Client: The target is acyl carrier protein from Pseudomonadota: MSAPLGAQEERAWLDAPGVRGMMSRLLVENFDVEPHSLYSQARLDEDLCLDSLELVDFGMMLESQSGIELDVRVLNLAITLGDLADLVEAAQEMHKGGR

My starting antibody Fv, with heavy (HC) and light (LC) chains each numbered sequentially, is: VH: EVQLVQSGGDLVQPGGSLRLSCAVSGFTISSYSMTWVRQAPGRGLEWVSLIYRVGRTKYADSVKGRFTISRDNSKNTLYLQMNSLRVEDTAVYYCARAGGSLYSRVPFQYWGQGTLVTVSS VL: DIQMTQSPSALSASVGDRVTITCQASQDIYSILNWYQQKPGKAPKLLIYDASTLHTGVPSRFSGGGSGTDFTFTISSLQPEDIATYYCHQLYRTPFTFGQGTKVELK

Modelled complex:
């Protein structure tokens, strides 16, 4: 059996600039996520074990740290960590564009 | 079948202590955020406390420092330790599952039947 | 803290009437709002979550709408079994505050 998928990506996520690094550190520090579970295809439910209230709490913490206004309806579309990062980055672009 | 079975309600004097229990079957409490909500007689609902799945806790200002939410995962049971009780803590106390799975995404789907706490001289 | 102002506090309506209850948040809560029905001596029952999503098994005469700060709850055709108190509840920030409730009675 090959090594866990997340083992090769975790450093890339934890050291990433911008929202991806911020998300990674929040997940490890506040949501009991194991660092080796940090990879693009990690599922929010099965691999990160978040519940629905924790996804809202995560969004609120990220909003506080980043200043980006995050719409819960958008976050609910995410299935994987990569999806979540893409959605937050899209929200960040809209925030900058709407200034 | 999901059931939240509450116990521990009683009549106590001001300054007293009481521990409420919420025994859960049909899901594992360590996998979900759990909460307490209360309702004074003839009044509306008031959120009291929350424990996130990860164990981080939150409290209403009216109960901070006096109430402690906790769980015993081996007994699949949620608790509310209430110390320094006041007359205004008199209420029916409900436990509920605050979080849903990300698959279902239904917060506050399951509630206990409530237990009465009366604080009176 | 986010205040939830619910209107009206009470109403009387006839079977078949359209009933509308409003709920206003003191700050933006997006769509993170539930509606509950509560009958005397019973725990609240979830009807609607995420402002507009009908919980499984809830009759289609119940609906919810709105986002941001202004929310509505509607019973399209009141039935005798709908006599209860209804609450809105924001889940965006702790403390997760409720509206004060709306008691719905038969005329």
């Amino acid at each position: 059996m090959s090594a866990p998928l997340g083992a090769q990506e975790e450093r890339a996520w934890l050291d990433a600039p911008g929202v991806r690094g911020m998300m990674s550190r929040l997940l490890v520090e506040n949501f009991d996520v194991e660092p080796h579970s940090l990879y693009s295809q990690a599922r929010l439910d099965e691999d990160l074990c978040l519940d629905s209230l924790e996804l809202v709490d995560f969004g609120m913490m990220l909003e506080s740290q980043s200043g980006i206004e995050l719409d819960v309806r958008v976050l609910n579309l995410a299935i994987t960590l990569g999806d979540l990062a893409d959605l937050v980055e899209a929200a960040q672009e809209m925030h900058k564009g709407g200034r | 079948e999901v059931q939240l079975v509450q116990s521990g309600g009683d009549l106590v004097q001001p300054g007293g202590s009481l521990r409420l229990s919420c025994a859960v079957s049909g899901f594992t409490i360590s996998s979900y955020s759990m909460t307490w909500v209360r309702q004074a007689p003839g009044r509306g609902l008031e959120w009291v406390s929350l424990i996130y799945r990860v164990g981080r806790t939150k409290y209403a200002d009216s109960v901070k420092g006096r109430f402690t939410i906790s769980r015993d995962n081996s007994k699949n049971t949620l608790y509310l330790q209430m110390n320094s009780l006041r007359v205004e803590d008199t209420a029916v106390y409900y436990c509920a599952r605050a979080g849903g799975s990300l698959y279902s995404r239904v917060p506050f789907q399951y509630w206990g039947q409530g237990t009465l706490v009366t604080v009176s001289s | 803290d986010i205040q939830m102002t619910q209107s009206p506090s009470a109403l009387s309506a006839s079977v078949g009437d359209r009933v509308t209850i409003t709920c206003q948040a003191s700050q933006d809560i997006y769509s993170i709002l539930n509606w509950y029905q509560q009958k005397p001596g019973k725990a609240p029952k979830l009807l609607i979550y995420d402002a507009s999503t009908l919980h499984t098994g809830v009759p289609s005469r119940f609906s919810g709408g709105g986002s941001g700060t202004d929310f509505t709850f509607t019973i399209s055709s009141l039935q005798p079994e709908d006599i209860a108190t209804y609450y809105c509840h924001q889940l965006y920030r702790t403390p997760f505050t409720f509206g004060q409730g709306t008691k719905v009675e038969l005329k």

Consultant: All structures and binding effects here are computed, and none has been tested experimentally.

Client: HC Arg53 forms a salt bridge with target Glu54 and hydrogen-bonds to the backbone of Phe31 and Cys49. If HC R53M were made, would binding suffer?

Consultant: Yes, predicted binding suffers badly, and no reliable pose emerges. Methionine lacks arginine's charge and side-chain hydrogen-bond donors, which probably anchor this loop. The starting design remains the reference.

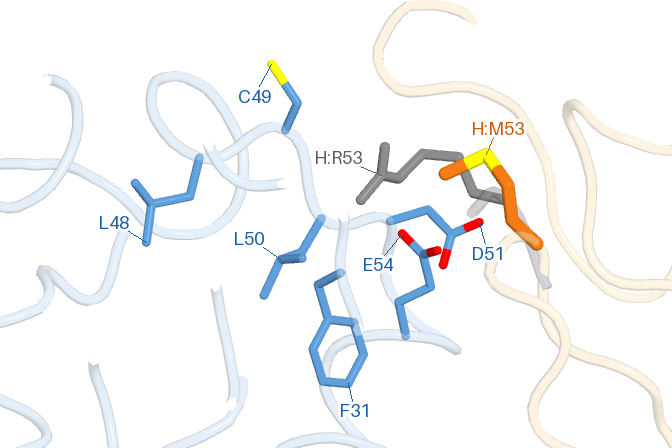
HC R53M near target Phe31, Cys49 and Glu54, with the old side chain gray, the new one orange and the target blue. The close-ups each come from a single predicted structure, whose polar contacts are dashed; the discussion ignores those that don't recur across predictions.

Client: HC Tyr32 grazes target Asp51, and LC Ser31 grazes Arg73. Is HC Y32R with LC S31Q an improvement?

Consultant: Yes, a predicted improvement, and the new reference. HC Arg32 still only brushes Asp51, while LC Gln31 rests against Arg73. Glutamine's longer reach may help, but the two changes share the credit.

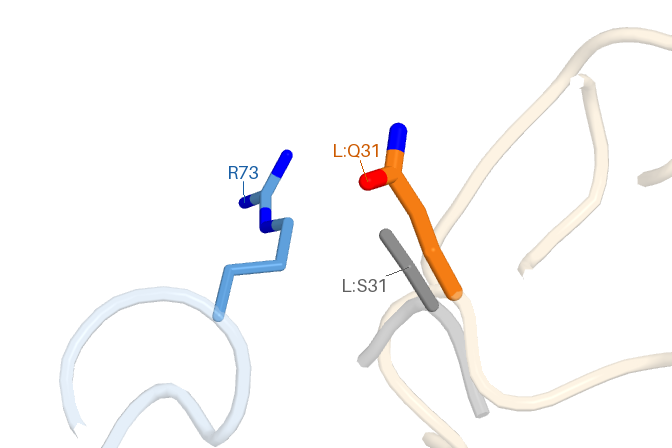
LC S31Q beside target Arg73.

Client: HC Leu102 nestles among target Leu44, Asp45, Leu50, Asp51, Ser52 and Leu55. How does HC L102W affect the bound state?

Consultant: The modelled complex is destabilised, so leucine stays. Tryptophan retains only Asp45 and Leu55, and HC Arg53 loses its backbone hydrogen bond to Glu54. The rigid ring seems too large for this hollow.

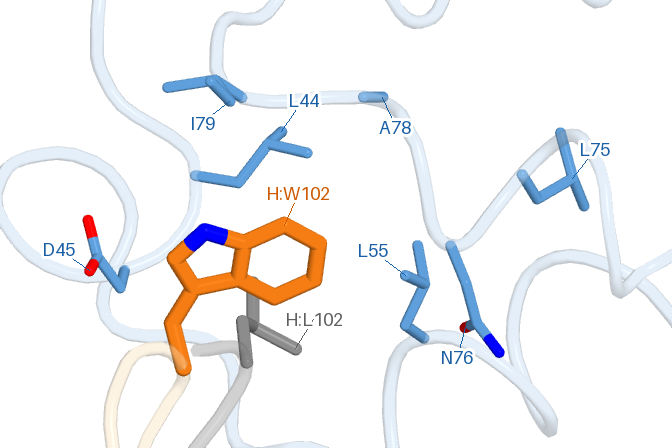
HC L102W with target Leu44, Asp45 and Leu55.

Client: HC Ser33 hydrogen-bonds to target Asp51 and touches Leu53. Does HC S33K, together with R53M at the Glu54 salt bridge, disrupt association?

Consultant: Yes, severely in the prediction, leaving no dependable pose, so both are dropped. R53M does this alone, so lysine's own effect is unknown.

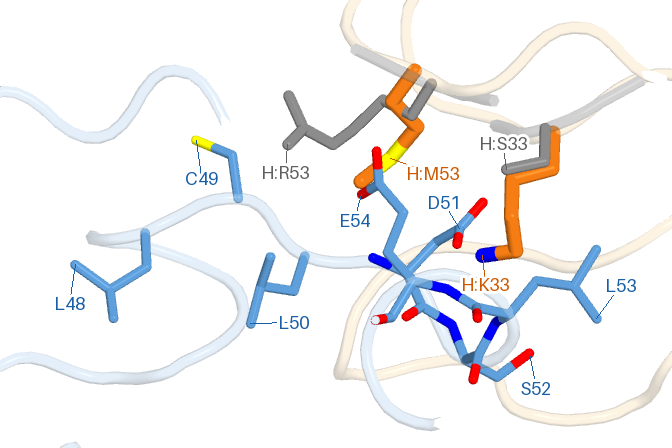
HC S33K and R53M laid onto the earlier pose, near target Asp51, Leu53 and Glu54.

Client: HC Gly99 lightly touches target Asp51, Ser52 and Leu53. Tighter or looser after HC G99T?

Consultant: Looser, as modelled, so glycine stays. Threonine packs against Asp51 and Leu53 and hydrogen-bonds to Ser52. However, HC Gly100 loses its backbone-to-backbone bond with Ser52, HC Leu50 leaves Leu53, and HC Arg53 loses its backbone bond to Glu54. The added bulk apparently displaces its neighbours.

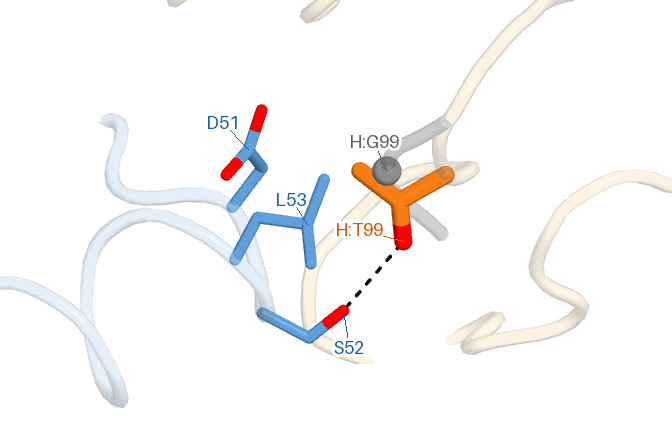
HC G99T against target Asp51, Ser52 and Leu53.

Client: HC Gly100 bonds through its backbone to target Ser52, and HC Arg105 lies against Asn76. Would binding suffer with HC G100N and R105Q?

Consultant: Yes, it is expected to weaken, and neither is kept. Asn100 preserves the Ser52 bonds, but Gln105 makes no lasting contact, and HC Tyr103 lets go of target Arg43. Either change could be responsible.

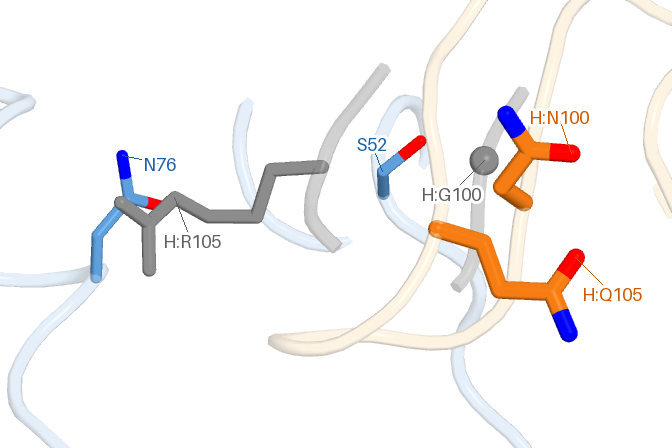
HC G100N and R105Q with target Ser52 and Asn76.

Client: At that same Ser52 contact, does HC G100L improve on the reference?

Consultant: No, it is a large predicted step backward and is discarded. Leucine reaches target Leu53, but the backbone-to-backbone bond with Ser52 goes, and HC Leu102 loses Leu44, Asp45 and Leu50. A side chain here probably pries the loop from its seat.

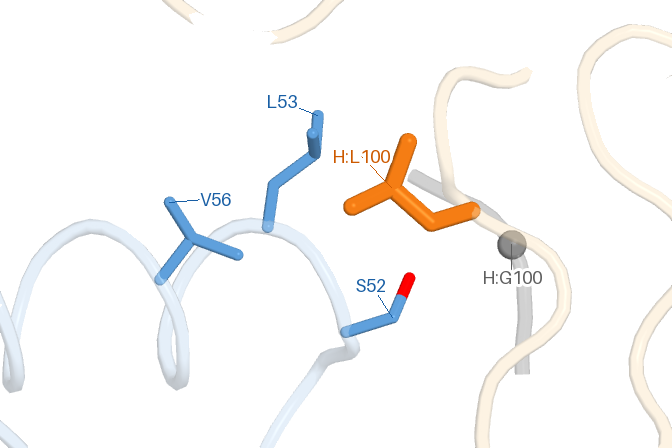
HC G100L near target Ser52, Leu53 and Val56.

Client: LC Ile32 sits against target Val56 and Val72. What does LC I32L do to the bound state?

Consultant: It stabilises the modelled complex and becomes the reference. Leucine touches the same valines, while HC Leu50 slips off target Leu53. Different branching may suit this hydrophobic patch, though the contacts don't explain the gain.

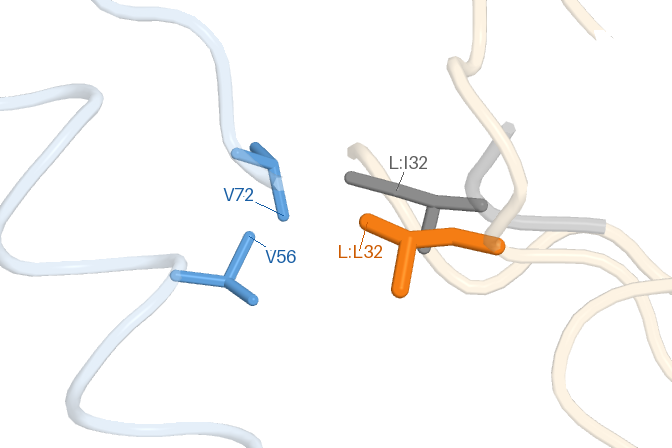
LC I32L against target Val56 and Val72.

Client: HC Ser31 has no stable contact, and LC Gln31 leans on target Arg73. Does HC S31D with LC Q31N disrupt association?

Consultant: No, predicted association is essentially unaffected, so the reference stands. LC Asn31 still reaches Arg73, and HC Asp31 skims Asp51. LC Asp28 also comes near the like-charged target Glu69. These edge positions seem tolerant, unless the effects cancel.

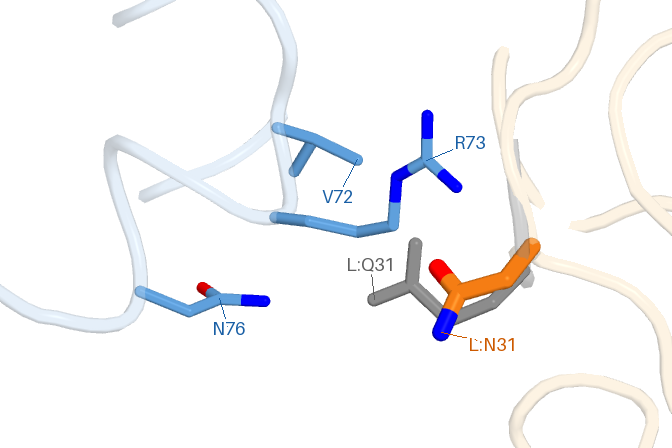
LC Q31N with target Val72, Arg73 and Asn76.

Client: HC Arg53 holds target Phe31, Cys49 and Glu54, while HC Gly99 skirts Asp51 through Leu53. Tighter or looser after HC R53K and G99Y?

Consultant: Far looser in the prediction, with no trustworthy pose, so neither carries forward. Lysine keeps the charge but may miss arginine's spread of hydrogen bonds, and tyrosine may crowd the loop. This step cannot separate the two.

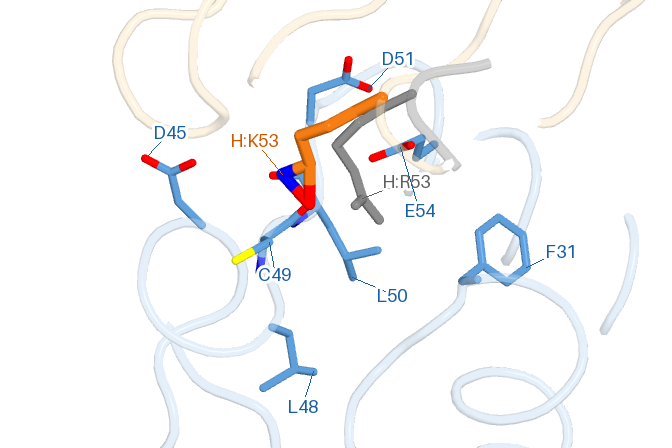
HC R53K near target Phe31, Cys49 and Glu54.

Client: If HC G100Y replaced the glycine bonded to target Ser52, would binding suffer?

Consultant: Yes, heavily by the prediction, so glycine remains. Tyrosine keeps the backbone bonds and adds packing against Ser52, so the contacts don't explain it. Perhaps the loop needs glycine's small size or backbone freedom, which would also fit the asparagine and leucine results.

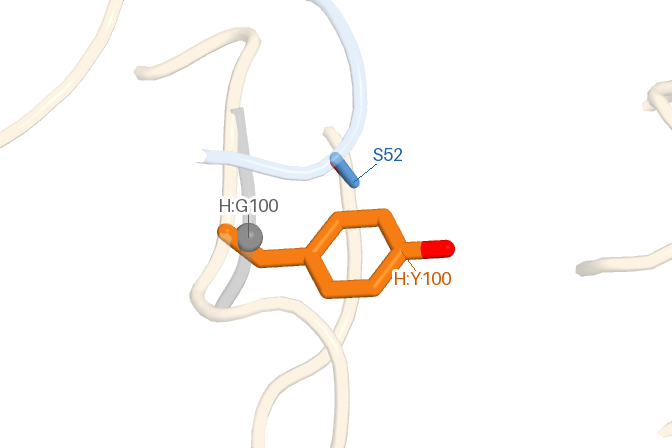
HC G100Y beside target Ser52.

Client: HC Ala98 just reaches target Leu53. Is HC A98L, combined with G100Y at Ser52, an improvement?

Consultant: No, it is predicted to be much worse, and both are dropped. Leu98 still only grazes Leu53. HC Ser101 gains a hydrogen bond to Asp45, but HC Val54 loses its bond to Glu54, HC Arg105 loses one to Asn76, and LC Leu32 leaves Val56. Evidently A98L cannot offset G100Y.

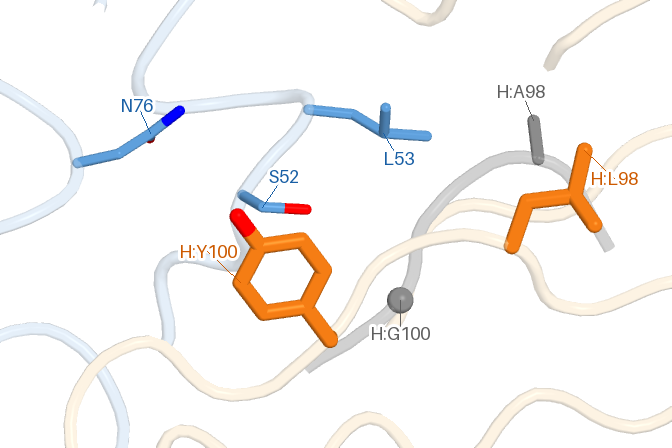
HC A98L and G100Y with target Ser52, Leu53 and Asn76.

Client: HC Val54 touches target Phe31 and Asp32 and bonds through its backbone to Glu54, while HC Tyr103 rests on Asp45. How would you characterise HC V54A with Y103S?

Consultant: The computed bound state is stabilised, making this the reference. Ala54 keeps Phe31 and the Glu54 bond, while Ser103 has no persistent contact. HC Leu50 regains target Leu53, and HC Arg105 packs against Ser52. Smaller side chains may let the loops settle, though neither change can be credited alone.

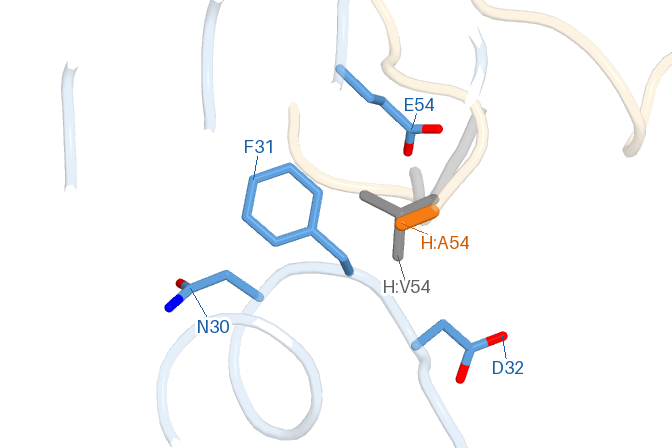
HC V54A near target Phe31, Asp32 and Glu54.

Client: HC Tyr52 lies across target Leu53, Glu54 and Asp57. Does HC Y52T disrupt association?

Consultant: Yes, predicted association is badly disrupted, so tyrosine stays. Threonine touches only Glu54, and the pose shifts. Despite some new packing, hydrogen bonds vanish from HC Ala54 to Glu54, HC Arg56 to Asn30, and HC Gly100 to the Ser52 backbone. The broad ring probably braces the binder against this helix.

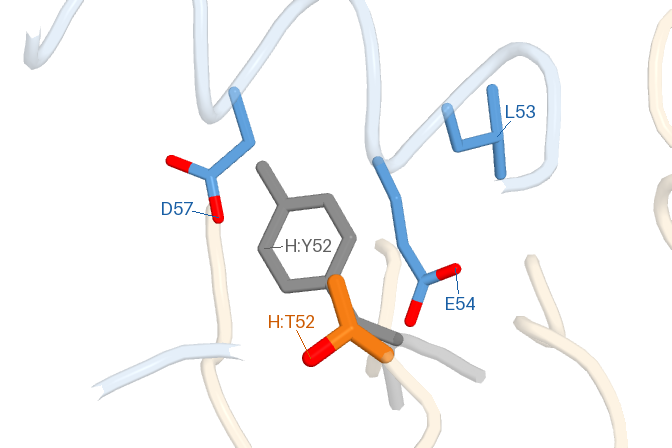
HC Y52T with target Leu53, Glu54 and Asp57.

Client: LC Tyr30 contacts target Asp71 and Val72. Tighter or looser after LC Y30F?

Consultant: Neither, really, as modelled, so the reference is unchanged. Phenylalanine keeps Val72 and loses Asp71, suggesting the hydroxyl contributes little.

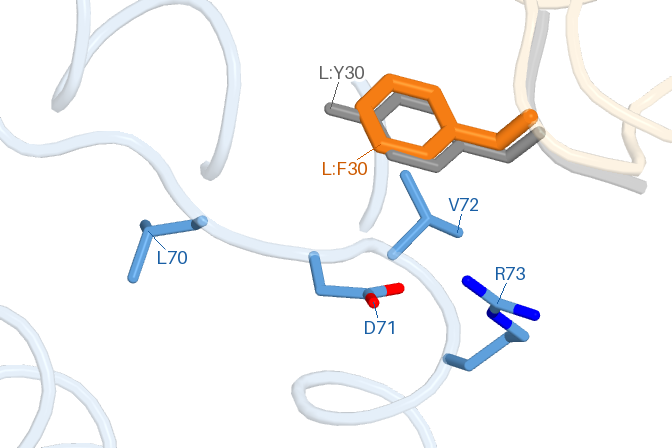
LC Y30F near target Asp71 and Val72.

Client: Which design is best overall?

Consultant: The one carrying HC Y32R, V54A and Y103S with LC S31Q and I32L. It has a confidently modelled interface and is predicted to bind far better than the start: VH: EVQLVQSGGDLVQPGGSLRLSCAVSGFTISSRSMTWVRQAPGRGLEWVSLIYRAGRTKYADSVKGRFTISRDNSKNTLYLQMNSLRVEDTAVYYCARAGGSLSSRVPFQYWGQGTLVTVSS VL: DIQMTQSPSALSASVGDRVTITCQASQDIYQLLNWYQQKPGKAPKLLIYDASTLHTGVPSRFSGGGSGTDFTFTISSLQPEDIATYYCHQLYRTPFTFGQGTKVELK

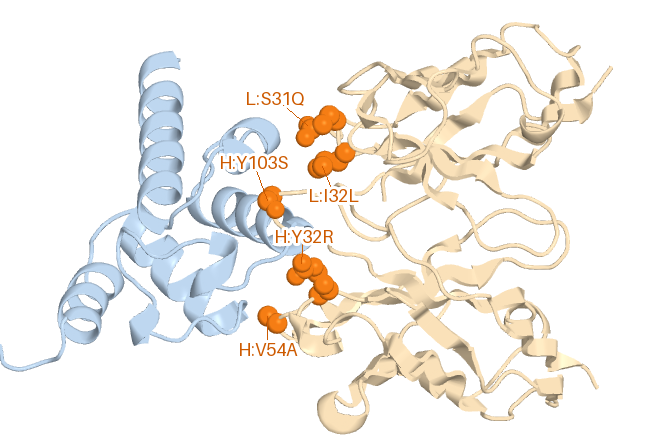
The final complex, target pale blue and binder pale orange, with changed side chains as orange spheres.

Client: What does this target want from a binder?

Consultant: The predictions favor a close fit around the target's acidic stretch from Cys49 to Asp57. That means arginine at HC 53 for Glu54 and the nearby backbone, tyrosine's broad ring at HC 52, glycines at HC 99 and 100 beside Ser52, and leucine at HC 102 in the hollow by Leu44 and Leu55. HC Ser33, Arg56 and Arg105 add polar contacts to Asp51, Asp57 and Asn76, though none is changed in isolation.

They also favor leucine at LC 32 against Val56 and Val72, and small residues at HC 54 and 103 as a pair. LC 30 accepts tyrosine or phenylalanine, and LC 31 apparently either amide. Avoid removing the HC Arg53 anchor, shrinking HC Tyr52, or adding bulk at HC 99, 100 or 102, where even variants that gain contacts are predicted to bind less well.